Scientist: The target is the CRISPR-associated endoribonuclease Cas2 from an unclassified Cenarchaeum.

Target sequence: MRNRYIVCYDVADPKRLHKTYKKMNGYGDPVQYSVFQCELSDMELLYMQDDLNGILNLQEDRVLIVNTGPSGNDISKHISTIGAPLKSRGDSAIII

Starting nanobody: QVQLVESGGGLVQAGGSLKVSCAASGRTDEIKAMAWFRQAPGKEREFVSGIVGGFPTVYADSVKGRFTISRDNTKNTVSLQMDSLKPEDTAVYYCAARVKGSSGGDDESSFDYWGQGTQVTVSS

This is the structural model for those sequences.
Amino acid sequence: MRNRYIVCYDVADPKRLHKTYKKMNGYGDPVQYSVFQCELSDMELLYMQDDLNGILNLQEDRVLIVNTGPSGNDISKHISTIGAPLKSRGDSAIII
Amino acid sequence: QVQLVESGGGLVQAGGSLKVSCAASGRTDEIKAMAWFRQAPGKEREFVSGIVGGFPTVYADSVKGRFTISRDNTKNTVSLQMDSLKPEDTAVYYCAARVKGSSGGDDESSFDYWGQGTQVTVSS
């Protein structure tokens, strides 16, 4: 079973920030800078956390992971946007 | 050179509780993540729960709210407290570890070390 997650990170160091961005493209699609939408199984979530643990400084950086439920759920009704839309890859549900 | 030994399996009635433990020995300083898997007869092995330092524990949906994974770093032990057990939880439970130091390879690797498993049987 796969769930859809919104992953937000705040990374203090520019080099770690770049590595984090690059890594997150392997797990999901950017929604906006430092915010990704990911469809993950439980094992993939554990792998993502392990990869981030290897990059982040947990004393200075933070990551928010929001579980929005099974990937088949329509979460668009819970999402509002203001301003210019961000383009994302079109192989999954586009939230914005 | 990591060895994993599970213990604490047994027979329990539905609705009961059981705690399985996994003791790690050898180069335990290399362990990045630990997890529990299970395999019922005739089924594929499935992920149950996992733990990575500094991050929230992960649970399969089928066990969420009933199982609790914990780690005692001073004893190099990972435990799985299983509450509200059901007959479908009957399986061999395996401990697995993922280690760091896989340089030059894939940044994401499968679990590198596995225990021999401990049988958990839940009778109705």

Colleague: All structures and effects here come from a prediction model, and real binding may differ.

Scientist: Numbering each chain sequentially, what does Met34Val/Ser110Gly do to the nanobody?

Colleague: Predicted affinity increases greatly, and this mutant becomes the baseline. The starting design has no reliable placement on the target, whereas now the backbone of Gly110 in CDR3 hydrogen bonds to the target's Tyr47. Val34 in CDR1 makes no lasting contact. Glycine's flexibility may help the loop settle, though either substitution could contribute.

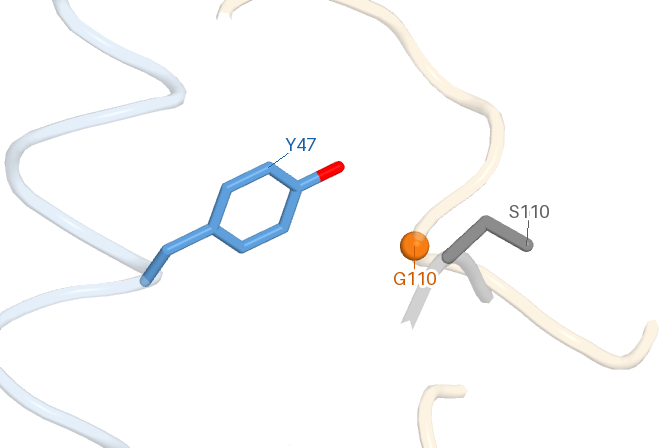
Ser110Gly beside the target's Tyr47, with the old side chain gray, the new one orange and target residues blue. Only one of the repeated predictions is pictured each time, with dashes for its possible hydrogen bonds; the text follows the consensus of the predictions, so the two can differ.

Scientist: What about Ser103Gly/Gly110Ser, both in CDR3?

Colleague: The predicted effect is strongly negative, so the baseline stays. Ser103 has no stable contact to lose, but Gly110 supplies the bond to the target's Tyr47, and the mutant cannot be placed with confidence. That fits a preference for glycine at 110, without isolating it.

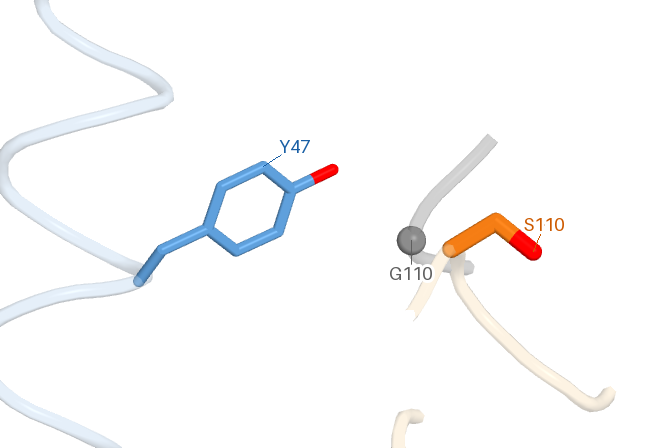
Gly110Ser and the target's Tyr47.

Scientist: And Lys32Ile/Gly54Arg?

Colleague: Predicted affinity decreases sharply, and neither is kept. Lys32 in CDR1 forms a salt bridge with the target's Asp50, which isoleucine cannot do. Gly54 in CDR2 only grazes the target's Asn53 and Leu58, where arginine may be too bulky. Either could explain why the model no longer settles on a pose.

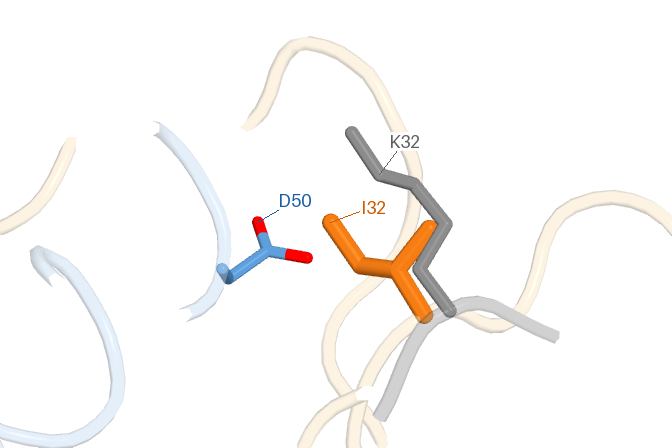
Lys32Ile with the target's Asp50.

Scientist: How does Pro56Ala/Arg98Ala fare?

Colleague: It has a large negative predicted effect and is dropped. Arg98 in CDR3 rests against the target's Tyr47 and pairs with its Asp50, and alanine has neither the reach nor the charge. Pro56 just brushes the target's Gln49, but may stiffen CDR2. With both replaced, the placement becomes uncertain.

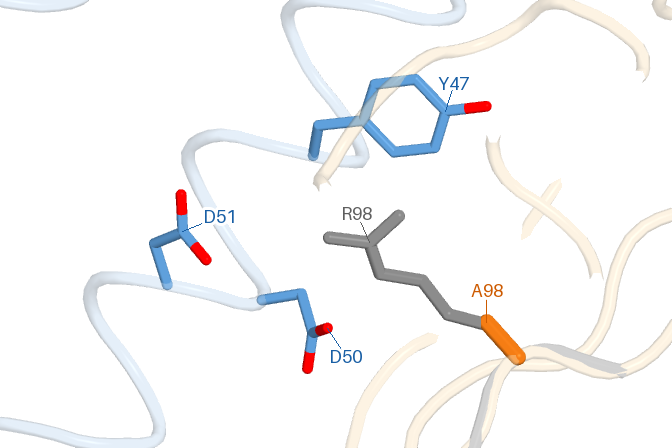
Arg98Ala laid onto the earlier design's pose, near the target's Tyr47, Asp50 and Asp51.

Scientist: What happens with Lys32Tyr?

Colleague: Predicted affinity falls steeply, leaving the baseline unchanged. This substitution alone is enough to leave the nanobody without a convincing pose. Tyrosine, like isoleucine, lacks the charge to pair with the target's Asp50, so I infer that the salt bridge helps anchor this baseline.

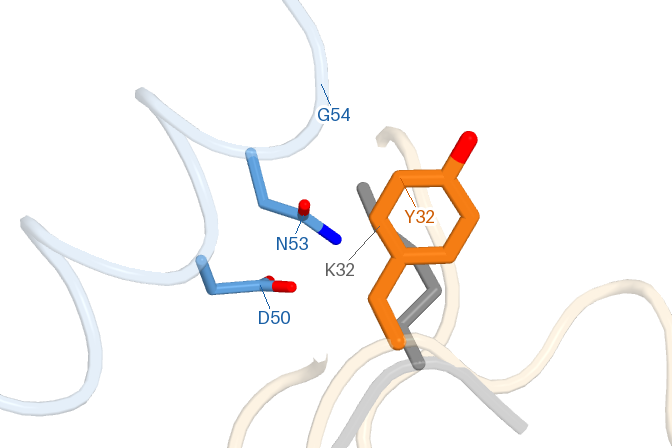
Lys32Tyr near the target's Asp50, Asn53 and Gly54.

Scientist: And Arg98Asn/Gly105Gln in CDR3?

Colleague: The predicted effect is negative, so we keep the baseline. Asn98 hydrogen bonds to the target's Asp50, but arginine's salt bridge and its packing on the target's Tyr47 are gone. Position 105 goes from skimming the target's Glu44 and Tyr47 to skimming Asp51. The binder's Asp106 also leaves the target's Glu44, and its Asp107 loses a backbone bond to Tyr47. A neutral hydrogen bond seems a poor replacement for the charge pair, though Gln105 may disturb the loop too.

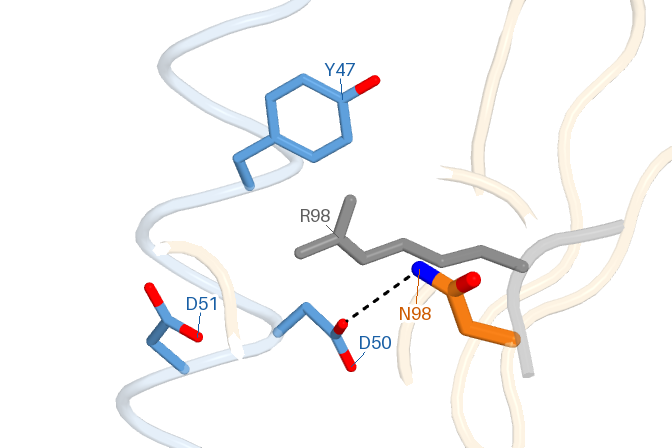
Arg98Asn with the target's Tyr47, Asp50 and Asp51.

Scientist: What comes of Val52Leu/Ser102Arg?

Colleague: A large decrease in predicted affinity, and the mutant is set aside. Val52 in CDR2 sits against the target's Leu46 and Asp50, while Ser102 in CDR3 lightly meets its Asp51. Both replacements are larger and might crowd the interface, but with no dependable pose I cannot say which matters.

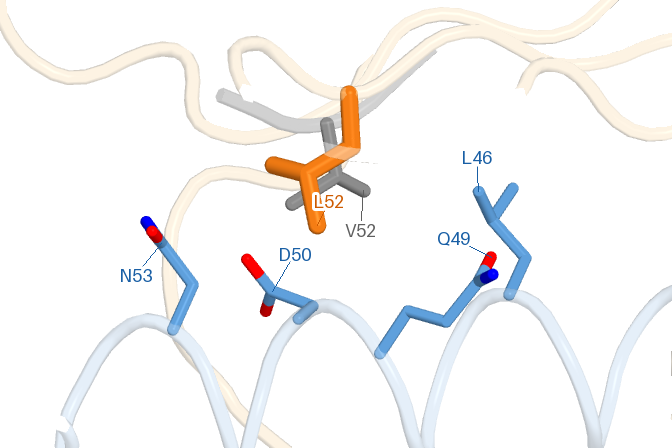
Val52Leu among the target's Leu46, Gln49, Asp50 and Asn53.

Scientist: How about Asp107Ser/Glu108Asp in CDR3?

Colleague: Predicted affinity decreases, and the baseline holds. Ser107 retains the backbone bond to the target's Tyr47, and Asp108 packs on the target's Met43, which glutamate hardly reaches. However, the binder's Phe111 loses contact with the target's Leu46. These contacts do not clearly explain the decline.

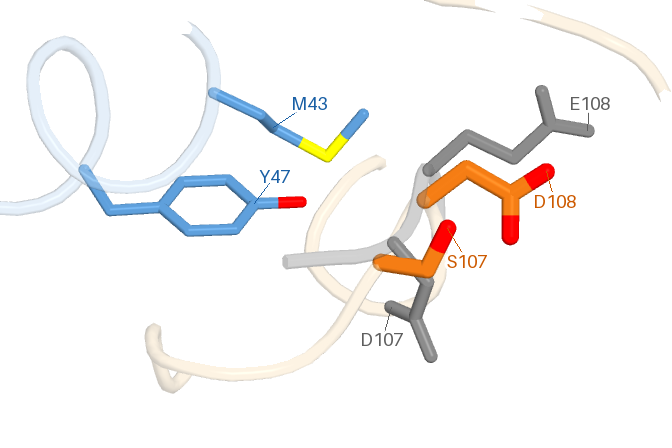
Asp107Ser/Glu108Asp beside the target's Met43 and Tyr47.

Scientist: What does Phe111Leu do?

Colleague: Its predicted effect is positive, making it the new baseline. Phenylalanine at this CDR3 position lies against the target's Leu46 and Tyr47, and leucine keeps only Tyr47. Meanwhile the binder's Ala33 gains packing on the target's Asp50, and Arg98 gains a salt bridge to the target's Asp51. The smaller side chain may let its neighbours seat more closely.

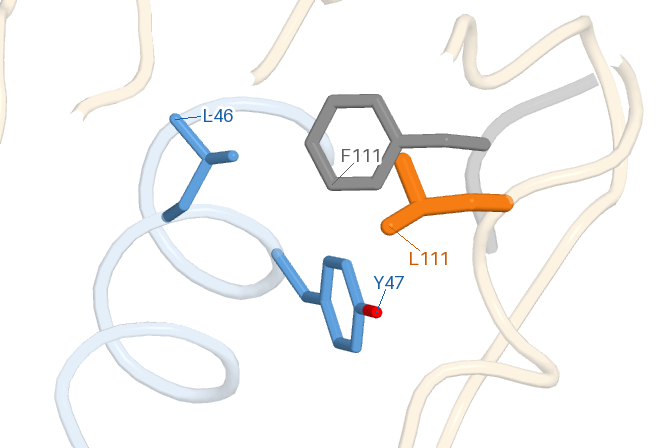
Phe111Leu with the target's Leu46 and Tyr47.

Scientist: And Gly105Arg/Gly110Tyr?

Colleague: The predicted effect is very negative, and both glycines stay. Each lightly touches the target's Tyr47 in the baseline, with Gly105 also near its Glu44. The mutant has no trustworthy pose. Large side chains may not fit here, or CDR3 may need backbone angles that glycine adopts more easily.

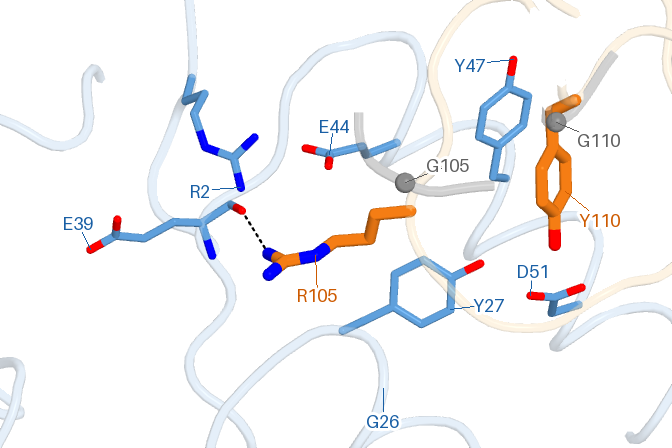
Gly105Arg/Gly110Tyr with target residues including Tyr27, Glu44, Tyr47 and Asp51.

Scientist: What is the result of Phe55Trp/Lys100Arg?

Colleague: Predicted affinity increases, and both substitutions enter the baseline. Phe55 in CDR2 has no consistent contact, but Trp55 packs on the target's Gln49, Leu52, Asn53, Leu56 and Val63, and hydrogen bonds to Asn53. Its broad ring and NH group appear to suit a hydrophobic patch with a polar rim. Position 100 in CDR3 makes no stable contact either way, so tryptophan is the likelier cause.

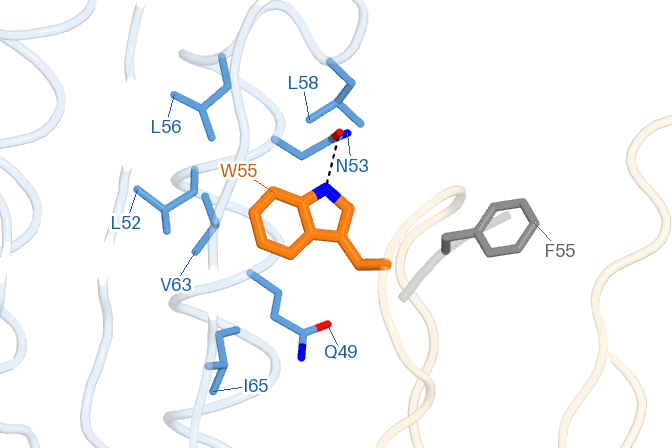
Phe55Trp beside the target's Gln49, Leu52, Asn53, Leu56 and Val63.

Scientist: What if we apply Trp55Phe/Leu111Phe?

Colleague: Predicted affinity decreases a great deal, so the baseline stands. Phe55 reaches the target's Gln49, Leu52, Asn53 and Leu58, but misses Leu56 and Val63 and loses the hydrogen bond. Phe111 regains the target's Leu46 and Gly110 its backbone bond to Tyr47, while the binder's Ala33 comes off the target's Asp50. The mutant reverses parts of two earlier gains, so the cost may be shared.

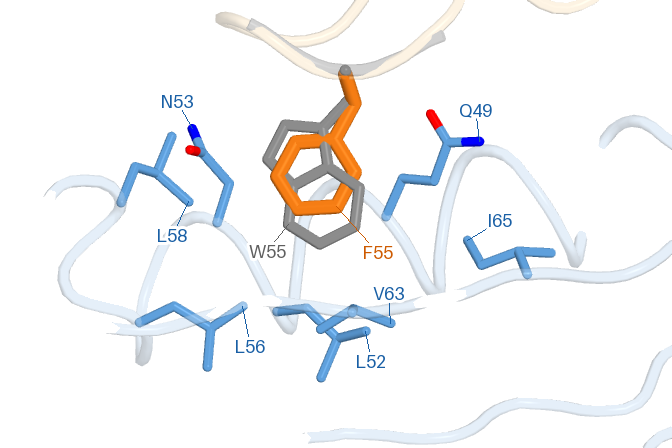
Trp55Phe among the target's Gln49, Leu52, Asn53, Leu56, Leu58 and Val63.

Scientist: How does Ala33Ile in CDR1 compare?

Colleague: The predicted effect is about neutral, and we retain alanine. Isoleucine adds the target's Tyr47 to existing contacts with Leu46 and Asp50. The binder's Phe47, Gly53 and Asp107 pick up the target's Leu46, Asn53 and Ser41, respectively. But the binder's Val52 and Trp55 stop packing on Asn53, and Trp55 also leaves the target's Leu56. The gains and losses seem to cancel.

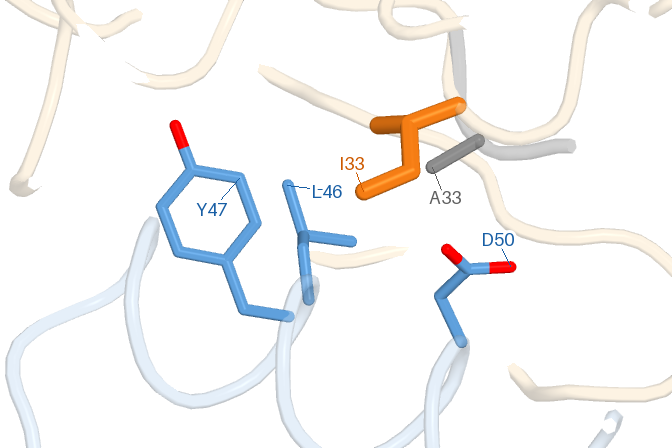
Ala33Ile with the target's Leu46, Tyr47 and Asp50.

Scientist: And Val34Met/Leu111Phe?

Colleague: Predicted affinity is essentially unchanged, as is the baseline. Either residue at 34 only grazes the target's Leu46, while Phe111 adds the target's Met43 and Leu46 to Tyr47. The binder's Arg98 gains packing on the target's Asp50 and Asp106 bonds to its Ser41, but the binder's Asp61 approaches the like-charged target Asp42. Since Phe111 is tolerated here, losing tryptophan probably explains much of the earlier Trp55Phe/Leu111Phe decline.

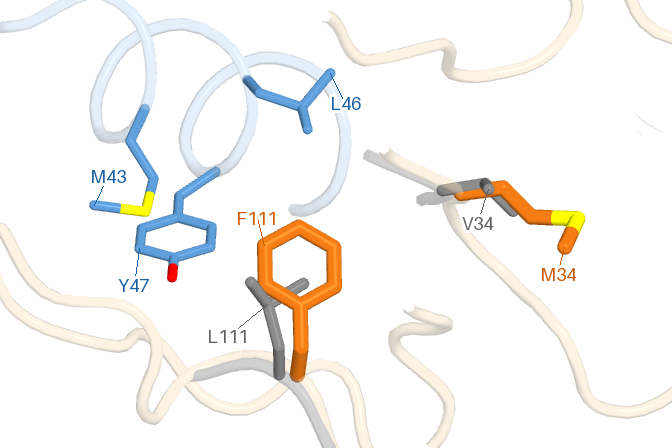
Leu111Phe and Val34Met near the target's Met43, Leu46 and Tyr47.

Scientist: What about Gly53Ala/Val58Ile in CDR2?

Colleague: The predicted effect is positive, and this becomes the baseline. Ala53, like glycine, just brushes the target's Asn53. Ile58 keeps valine's packing on the target's Asp42, Leu45 and Leu46 and extends to Gln49. The binder's Arg98 gains a hydrogen bond to the target's Tyr47 backbone and Asp106 one to Ser41, although the binder's Val52 loses Leu46. Isoleucine's extra carbon plausibly fills space along the helix, but alanine may help too.

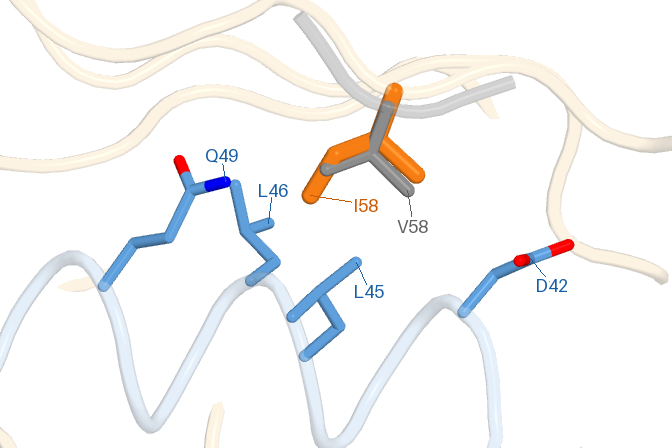
Val58Ile against the target's Asp42, Leu45, Leu46 and Gln49.

Scientist: And Trp55Gln/Gly101Lys?

Colleague: Predicted affinity decreases, so neither is carried forward. Gln55 preserves the hydrogen bond to the target's Asn53 and packing on Gln49, but gives up Leu52, Leu56, Leu58 and Val63. Lys101 in CDR3 loses glycine's faint contact with the target's Asp51. Other contacts shift both ways, with the binder's Lys32 regaining its salt bridge to the target's Asp50 and Ala33 leaving that residue. The hydrogen bond seems insufficient without the ring, though Lys101 may share the cost.

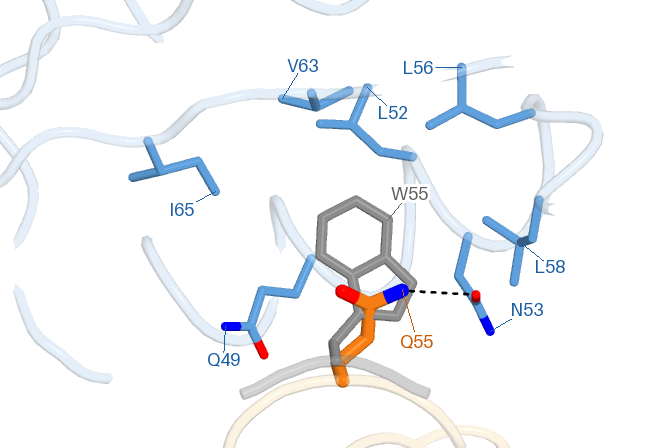
Trp55Gln with the target's Gln49, Leu52, Asn53, Leu56, Leu58 and Val63.

Scientist: Which design is best overall?

Colleague: The one carrying Met34Val/Gly53Ala/Phe55Trp/Val58Ile/Lys100Arg/Ser110Gly/Phe111Leu. Its predicted affinity is far above the start's, and its interface is modelled with confidence.

Final sequence: QVQLVESGGGLVQAGGSLKVSCAASGRTDEIKAVAWFRQAPGKEREFVSGIVAGWPTIYADSVKGRFTISRDNTKNTVSLQMDSLKPEDTAVYYCAARVRGSSGGDDESGLDYWGQGTQVTVSS

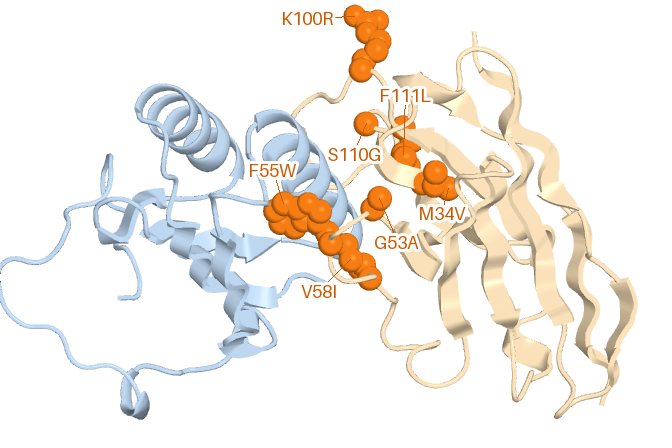
The final complex, with the target pale blue, the binder pale orange and side chains that differ from the start as orange spheres.

Scientist: So what does this target want from a binder?

Colleague: The predictions favor covering its helix from Asp42 to Asn53 and the hydrophobic patch beside it. On the binder, position 55 does best with tryptophan, which spans that patch and bonds to the target's Asn53. Position 98 suits arginine, which lies on the target's Tyr47 and pairs with Asp50 and Asp51. Compact hydrophobic residues, Ala33, Val52, Ile58 and Leu111, line the helix, while framework Phe37 and Phe47 cover the target's Met43. The backbones of the binder's Pro56 and Asp107 bond to the target's Gln49 and Tyr47, and Asp106 bonds to its Ser41.

The predictions also favor keeping Lys32, although its salt bridge is not a steady feature of the final interface. They weigh against removing the positive charge at 32 or 98 and shrinking Trp55. More tentatively, since those substitutions come in pairs, avoid enlarging Val52 or the binder's glycines at 54, 105 and 110. Extra bulk at 33 or 111 adds contacts without a predicted gain, so judge a larger side chain by what it displaces as well as what it touches.